The target was a DUF2097 domain-containing protein from Methanobacteriaceae.

Target sequence: MEKILKMDCDEAISYVKDNVNDYDYLELSYNRVFTPGEVISVETDHLKGKDVCNVMIQVKGDTVRNTILIDLEEVKDDLIEMRHVPKDKEEGILIEIERCEI

Starting binder sequence: SLFKRYRRDLFMAIGSNDPETIRKAVDAYRQLSPADFQKILDKLYYFLPAEEVDARMAYIKSLAQ

Structure prediction before any mutation:
């Protein structure tokens, strides 16, 4: 049975920083974009007074070369849902994201 | 960290012909120690087809010389 968590966009980014590791499965839904795949890395930084949360994902699909780099801070107002399956687990965590301010 | 930045730059170069992406990968290759490059190469083989990794790394190495 899959867990369901509800949180806002800032909490969702914190979830990724604290809980998502290399080789985990992650689905990101933001705006009209759906990015399902295996996590290559999660890299956080603070540059020029701005927070960065870069997630690099090898996207599941028809092509093997679909590596995507997403800064979650850049898209945080558009995040609507994530699904996280830690490596070596069968059950995932569905994260429903409350819309941050327009 | 510089290692994580260089790793990201090498990953993004496998499927791209963008000149800036290639330039970053060449710089990453030049800056990495052989041991650190091998760590990244092992991870590339995990996520990507070996044939594509081999071809792209040969290209990057040729530009770095």
């Amino acid at each position: 049975m899959e867990k369901i968590l509800k949180m806002d966009c800032d909490e969702a980014i914190s979830y990724v920083k604290d809980n998502v590791n290399d080789y985990d499965y992650l689905e990101l839904s933001y705006n009209r974009v759906f990015t399902p795949g295996e996590v290559i890395s999660v890299e956080t930084d603070h540059l020029k007074g701005k927070d960065v949360c870069n997630v690099m994902i090898q996207v599941k699909g028809d092509t093997v070369r679909n590596t995507i780099l997403i800064d979650l801070e850049e898209v945080k107002d558009d995040l609507i849902e994530m699904r996280h399956v830690p490596k070596d687990k069968e059950e995932g965590i569905l994260i429903e994201i409350e819309r941050c301010e327009i | 960290s510089l290692f994580k930045r260089y790793r990201r730059d090498l990953f993004m170069a496998i499927g791209s012909n963008d000149p800036e992406t290639i330039r970053k990968a060449v710089d990453a290759y030049r800056q990495l120690s052989p041991a650190d490059f091998q760590k990244i190469l092992d991870k590339l083989y995990y996520f990507l087809p070996a044939e594509e990794v081999d071809a792209r790394m040969a290209y990057i190495k040729s530009l770095a010389q």

Every structure and every effect on binding described here was predicted by computation, not measured.

## Mutant 1: R8K and F11L

The binder substitutions R8K and F11L were predicted to be severely damaging relative to the starting design, which remained the reference. In the binder's first helix, R8 had formed a salt bridge with target E43 and lain against target L69, while F11 covered target I40 and M56. The mutant could not be placed on the target with confidence. Lysine keeps the charge and leucine the hydrophobicity, so the loss may reflect their shorter reach or different shape.

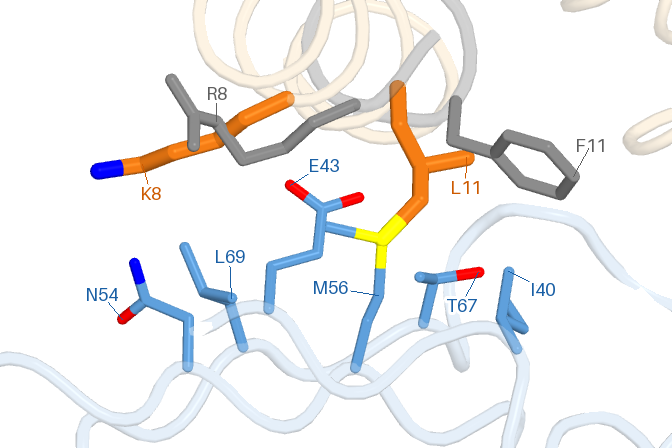
R8K and F11L near target I40, E43, M56 and L69, with old side chains in gray, new ones in orange and target residues in blue. Here and below, any dashes link polar atoms that lie close in one sampled model; a bond that most other predictions lack is treated as absent in the text.

## Mutant 2: K4R and Y46V

With K4R and Y46V, the binder scored far below the reference, and its pose was uncertain. K4, in helix 1, had rested on target E43. Y46, in helix 3, had contacted target Y23 and E38 and hydrogen-bonded to the latter. Valine has neither the ring nor the hydroxyl, making it the likelier cause, though the two changes were not separated.

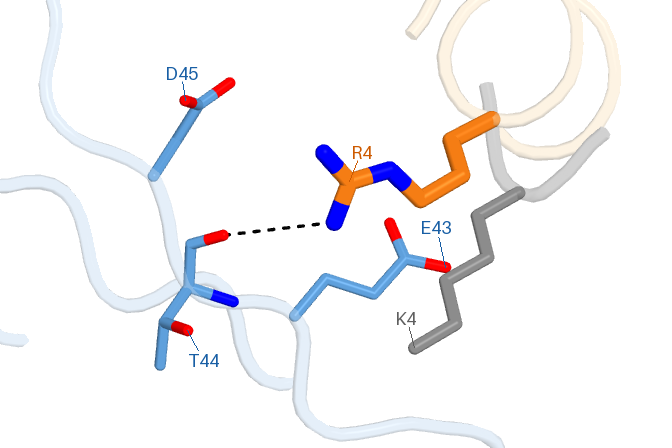
K4R beside target E43, T44 and D45.

## Mutant 3: K43M and F47K

K43M with F47K was expected to reduce affinity sharply, and no reliable complex emerged. Both positions lie in helix 3. Binder K43 had paired with target D22, lain along target I40 and hydrogen-bonded to its backbone. F47 had sat among target Y23, E38, V39, I40 and Q58. The mutant removed a charge from a polar site and put one into a largely hydrophobic contact, and either could have been costly.

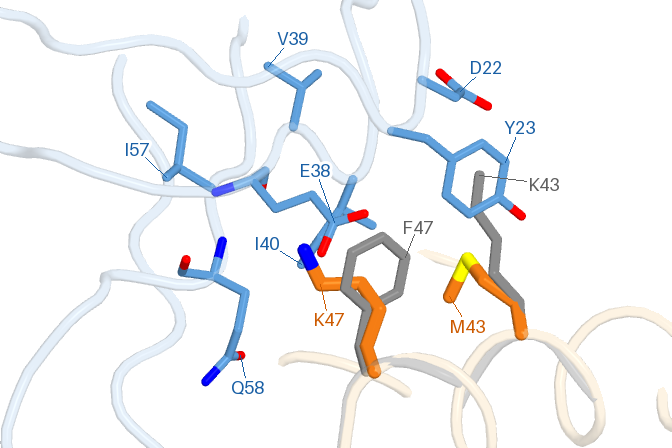
F47K and K43M, laid onto the reference pose, near target D22, Y23, E38, I40 and Q58.

## Mutant 4: F11T and E52N

The F11T and E52N mutant was far inferior by the score, with its position on the target unresolved. Threonine is probably too small and polar to cover target I40 and M56 as F11 had. In helix 4, neutral asparagine could not reproduce the salt bridge from binder E52 to target R65.

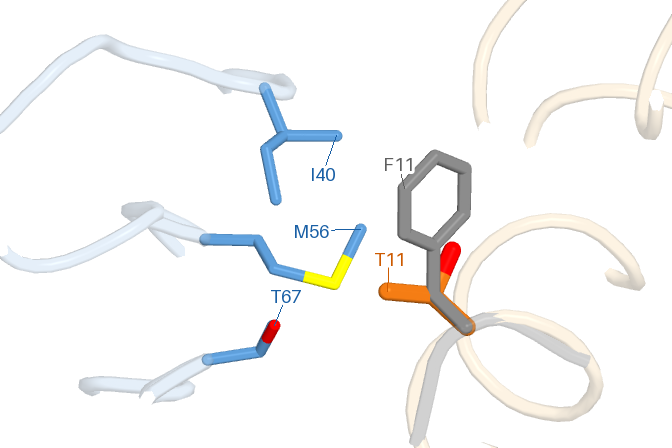
F11T, laid onto the reference pose, beside target I40, M56 and T67.

## Mutant 5: K43A and F47W

A binder carrying K43A and F47W was predicted to bind much more weakly, and it had no dependable pose. Alanine offers nothing to target D22 or the I40 backbone. Tryptophan kept position 47 aromatic, but its larger ring may not have fitted among target Y23, I40 and Q58.

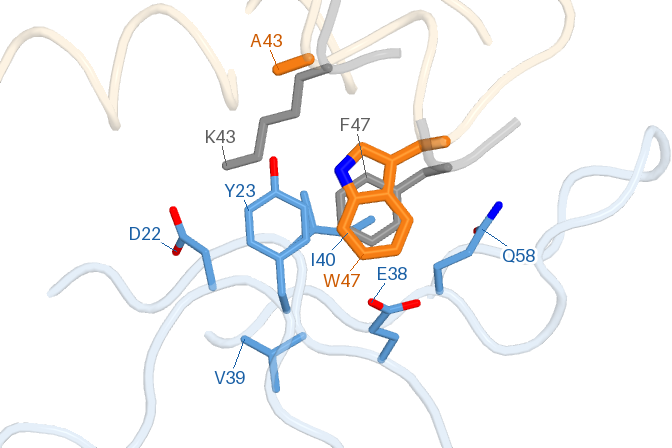
F47W and K43A near target D22, Y23, E38, I40 and Q58.

## Mutant 6: K43T and Y46D

Combining K43T with Y46D was predicted to be highly damaging, and the docking was again uncertain. The binder lost the lysine that paired with target D22 and the ring that lay on target Y23. It also gained a carboxylate near target E38, so charge repulsion may have added to the loss.

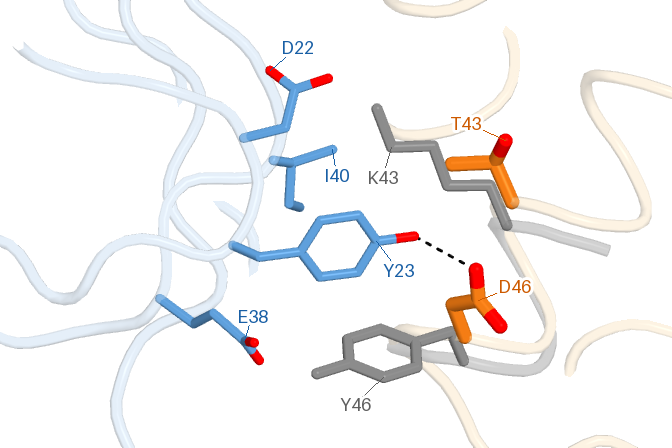
Y46D and K43T near target D22, Y23, E38 and I40.

## Mutant 7: K43N and F47Y

K43N and F47Y together scored far below the reference and gave no trustworthy binding geometry. Asparagine can donate hydrogen bonds, but lacks the length and charge with which lysine reached target D22. Tyrosine added a hydroxyl to a ring already surrounded by target residues, where it may have been hard to accommodate.

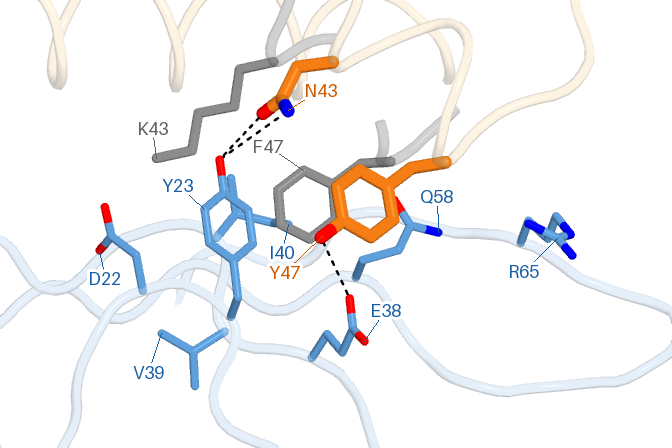
F47Y and K43N near target D22, Y23, E38, I40 and Q58.

## Mutant 8: F11Y and F47L

A large drop in affinity was expected from F11Y with F47L, for which no convincing complex was obtained. These changes altered both phenylalanines that contacted target I40, making one more polar and the other smaller and nonaromatic. Hydrophobic cover of that strand residue may have suffered from both sides.

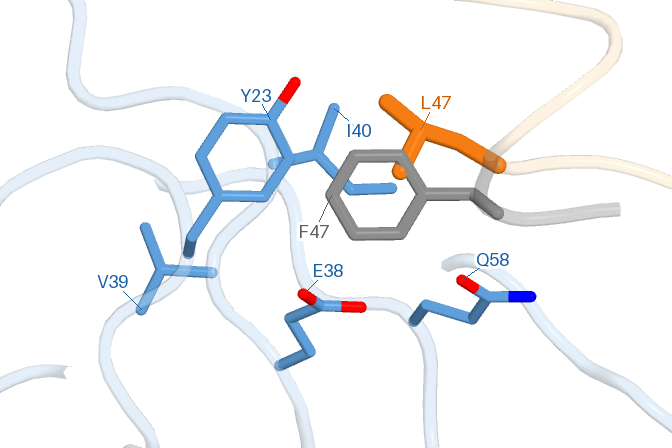
F47L among target Y23, E38, V39, I40 and Q58.

## Mutant 9: F47Y and E52F

Paired with E52F, F47Y gave a design far inferior by the score and without a well-defined pose. Binder K43 was intact this time, but phenylalanine at 52 removed the charge that had paired with target R65. The effect of the added hydroxyl at 47 therefore remained unresolved.

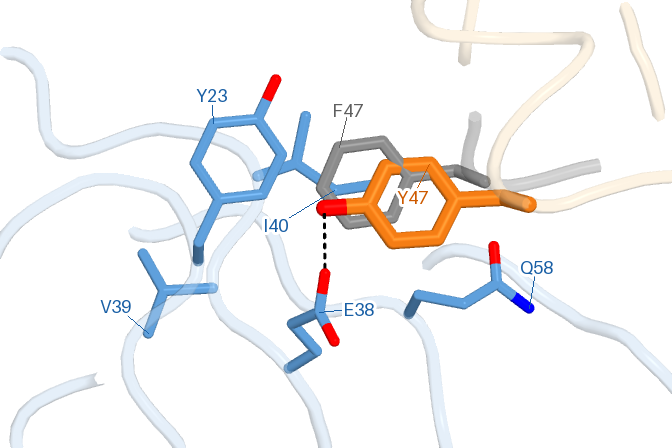
F47Y among target Y23, E38, V39, I40 and Q58.

## Mutant 10: Y46F and E52L

The binder with Y46F and E52L was predicted to bind far more weakly and could not be positioned reliably. The substitutions removed the groups behind the hydrogen bond to target E38 and the salt bridge to target R65. Keeping a ring at 46 was not enough, suggesting that at least one of these polar contacts mattered.

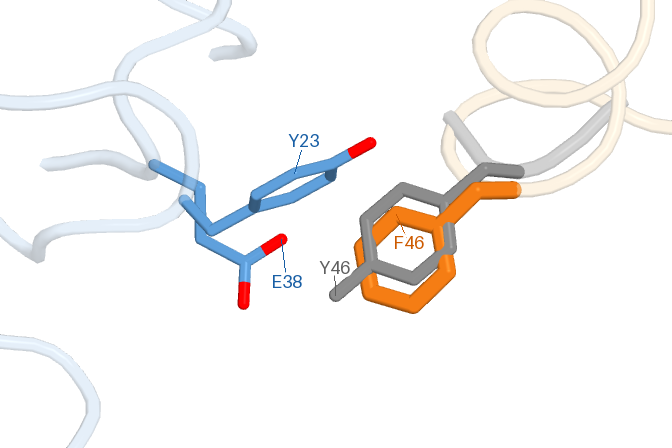
Y46F beside target Y23 and E38.

## Mutant 11: F11W and L44M

F11W with L44M was predicted to be strongly advantageous, and this mutant became the reference. W11 kept the contacts with target I40 and M56 and extended to target T67. Binder position 44, in helix 3, had no persistent target contact as either leucine or methionine. The gain came despite the loss of a salt bridge between binder R7 and target E43. Broader coverage by the indole ring is the simplest explanation, although an indirect contribution from M44 could not be excluded.

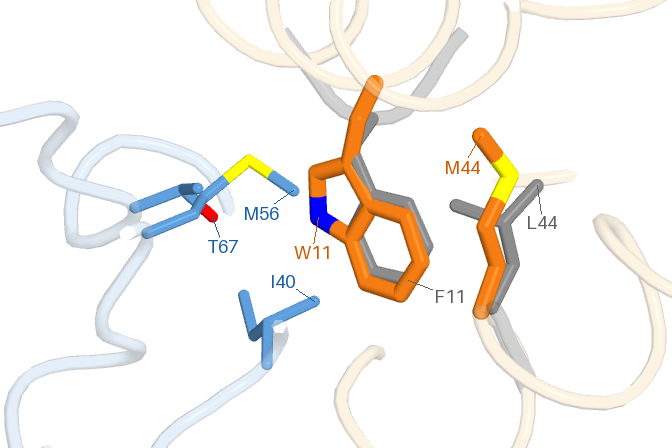
F11W and L44M, with target I40, M56 and T67.

## Mutant 12: R5A and E52Y

Adding R5A and E52Y produced a mutant that scored far below the new reference. Binder R5, in helix 1, had only grazed target E43 and D45, and alanine made no lasting contact. E52 had lain against target V64 in this reference, as did its tyrosine replacement. Elsewhere, binder R7 regained its salt bridge to target E43 and P49 met target V64, while Y46 lost its packing against target E38. These shifts did not clearly explain so large a decline, though both substitutions removed a charge near an oppositely charged target residue.

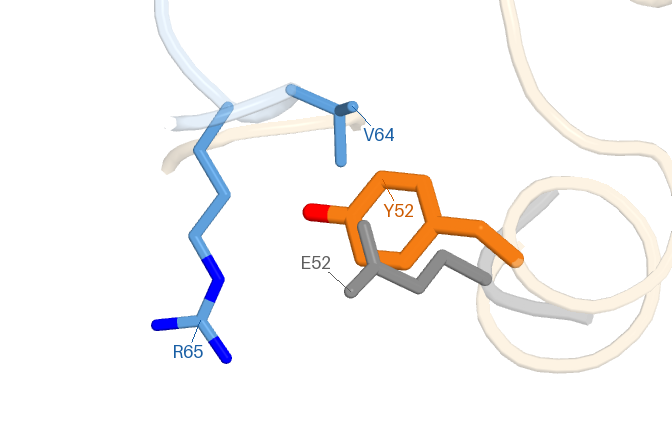
E52Y near target V64 and R65.

## Mutant 13: R7Q and L48S

R7Q and L48S were expected to enhance affinity, and both were carried forward with W11 and M44. In helix 1, R7 had merely brushed target S41, whereas Q7 hydrogen-bonded to it. In the loop after helix 3, L48 had rested on target V64, while S48 made only marginal contact with target R65. Binder M12 gained a contact with target M56, and F47 lost one with target V39. The new hydrogen bond may have helped, as may a smaller loop residue, but neither was tested alone.

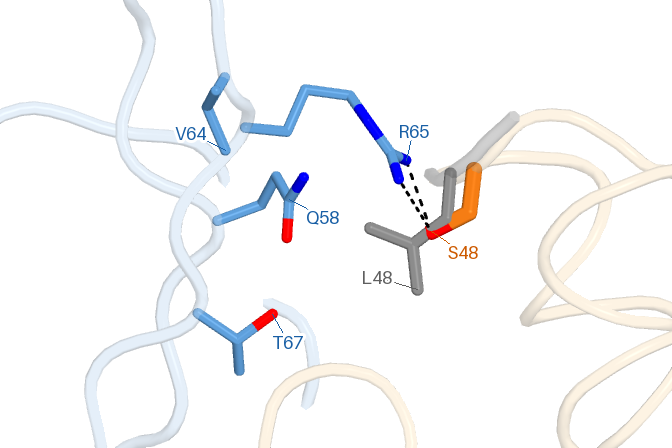
L48S near target Q58, V64, R65 and T67.

## Mutant 14: Q7Y and S48K

Changing the same positions again, with Q7Y and S48K, was predicted to be very damaging. Y7 lay against target I40 and S41 without the hydrogen bond, and K48 only skimmed target T63 and V64. Binder R5 gained a salt bridge to target D45, and W11 a hydrogen bond to target T67. However, binder M12 lost target M56 and L69, and K43 no longer packed against target D22. The bulkier side chains may have shifted the binder at the expense of established contacts.

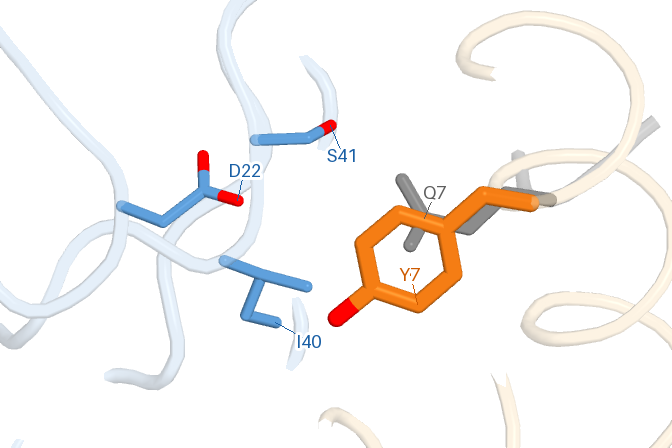
Q7Y near target D22, I40 and S41.

## Mutant 15: R8Q and E52L

The R8Q and E52L mutant was much inferior by the score. Binder R8 and E52 had formed salt bridges with target E43 and R65, respectively, and both were lost. Q8 kept target L69, reached M56 and hydrogen-bonded to S41, while binder Q7 lost its own bond to that serine. L52 had no stable target contact. The added contacts apparently could not make up for the missing charge pairs.

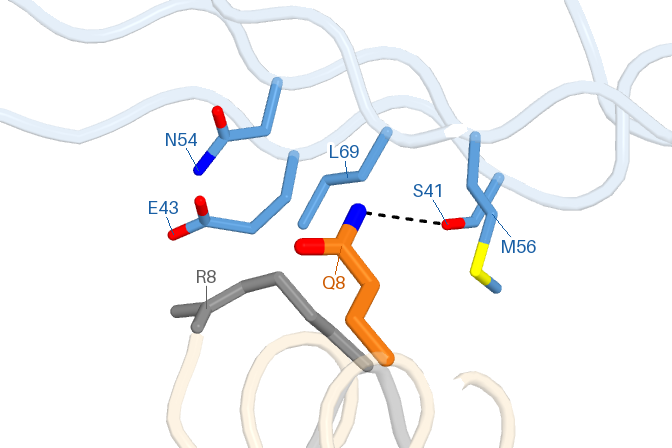
R8Q near target S41, E43, M56 and L69.

## Mutant 16: F47Y and P49S

With F47Y and P49S, the binder was predicted to bind much more weakly than the reference. Y47 retained target Y23, E38, I40 and Q58, and added a hydrogen bond to E38 and a backbone-to-backbone bond with target T63. Binder W11 also bonded to target T67. Against this, S49 lost the contact that the loop proline had made with target R65. Binder Y46 and Q7 lost their hydrogen bonds to target E38 and S41, and K43 its packing against target D22. Y47 may have competed with Y46 for the glutamate, and serine may have loosened the loop.

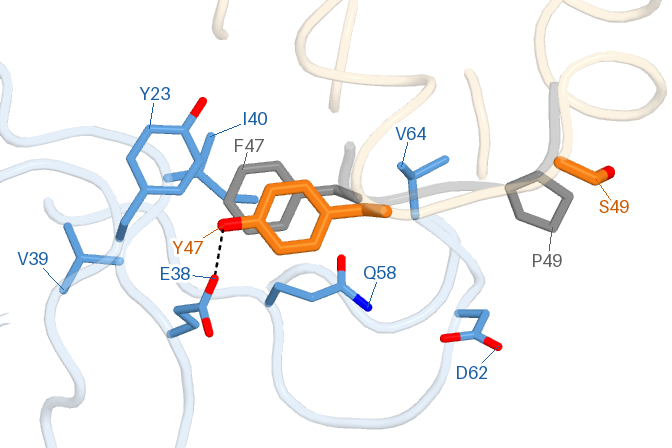
F47Y and P49S near target Y23, E38, I40, Q58 and V64.

## The final design and the target's preferences

Mutant 13 was the best design overall, carrying R7Q, F11W, L44M and L48S. It scored far above the starting design, and its interface was predicted with confidence.

Final binder sequence: SLFKRYQRDLWMAIGSNDPETIRKAVDAYRQLSPADFQKILDKMYYFSPAEEVDARMAYIKSLAQ

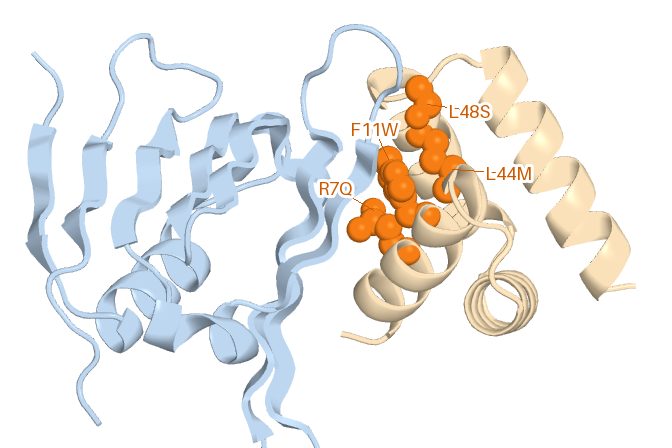
The final complex, with the target in pale blue, the binder in pale orange and the side chains that differ from the start as orange spheres.

The predictions favored broad hydrophobic cover of the target's strands, with binder W11 over I40, M56 and T67, M12 over M56, T67 and L69, and F47 among Y23, E38, I40 and Q58. Around this they favored matched polar partners: binder K43 for target D22 and the I40 backbone, R8 for target E43, E52 for target R65, Y46 for target E38 and Q7 for target S41. Binder K4 also bonded to the backbone of target V42, and the loop fared best with a small S48 and with P49 against target R65.

The predictions disfavored smaller or hydroxyl-bearing residues at binder position 11, bulky replacements for Q7 and S48, and every replacement tried for R8, K43, Y46, F47 or E52, even conservative ones. Because all substitutions came in pairs, these preferences are inferences rather than isolated effects. New contacts gained at the expense of the established salt bridges, hydrogen bonds and packing were generally a poor trade.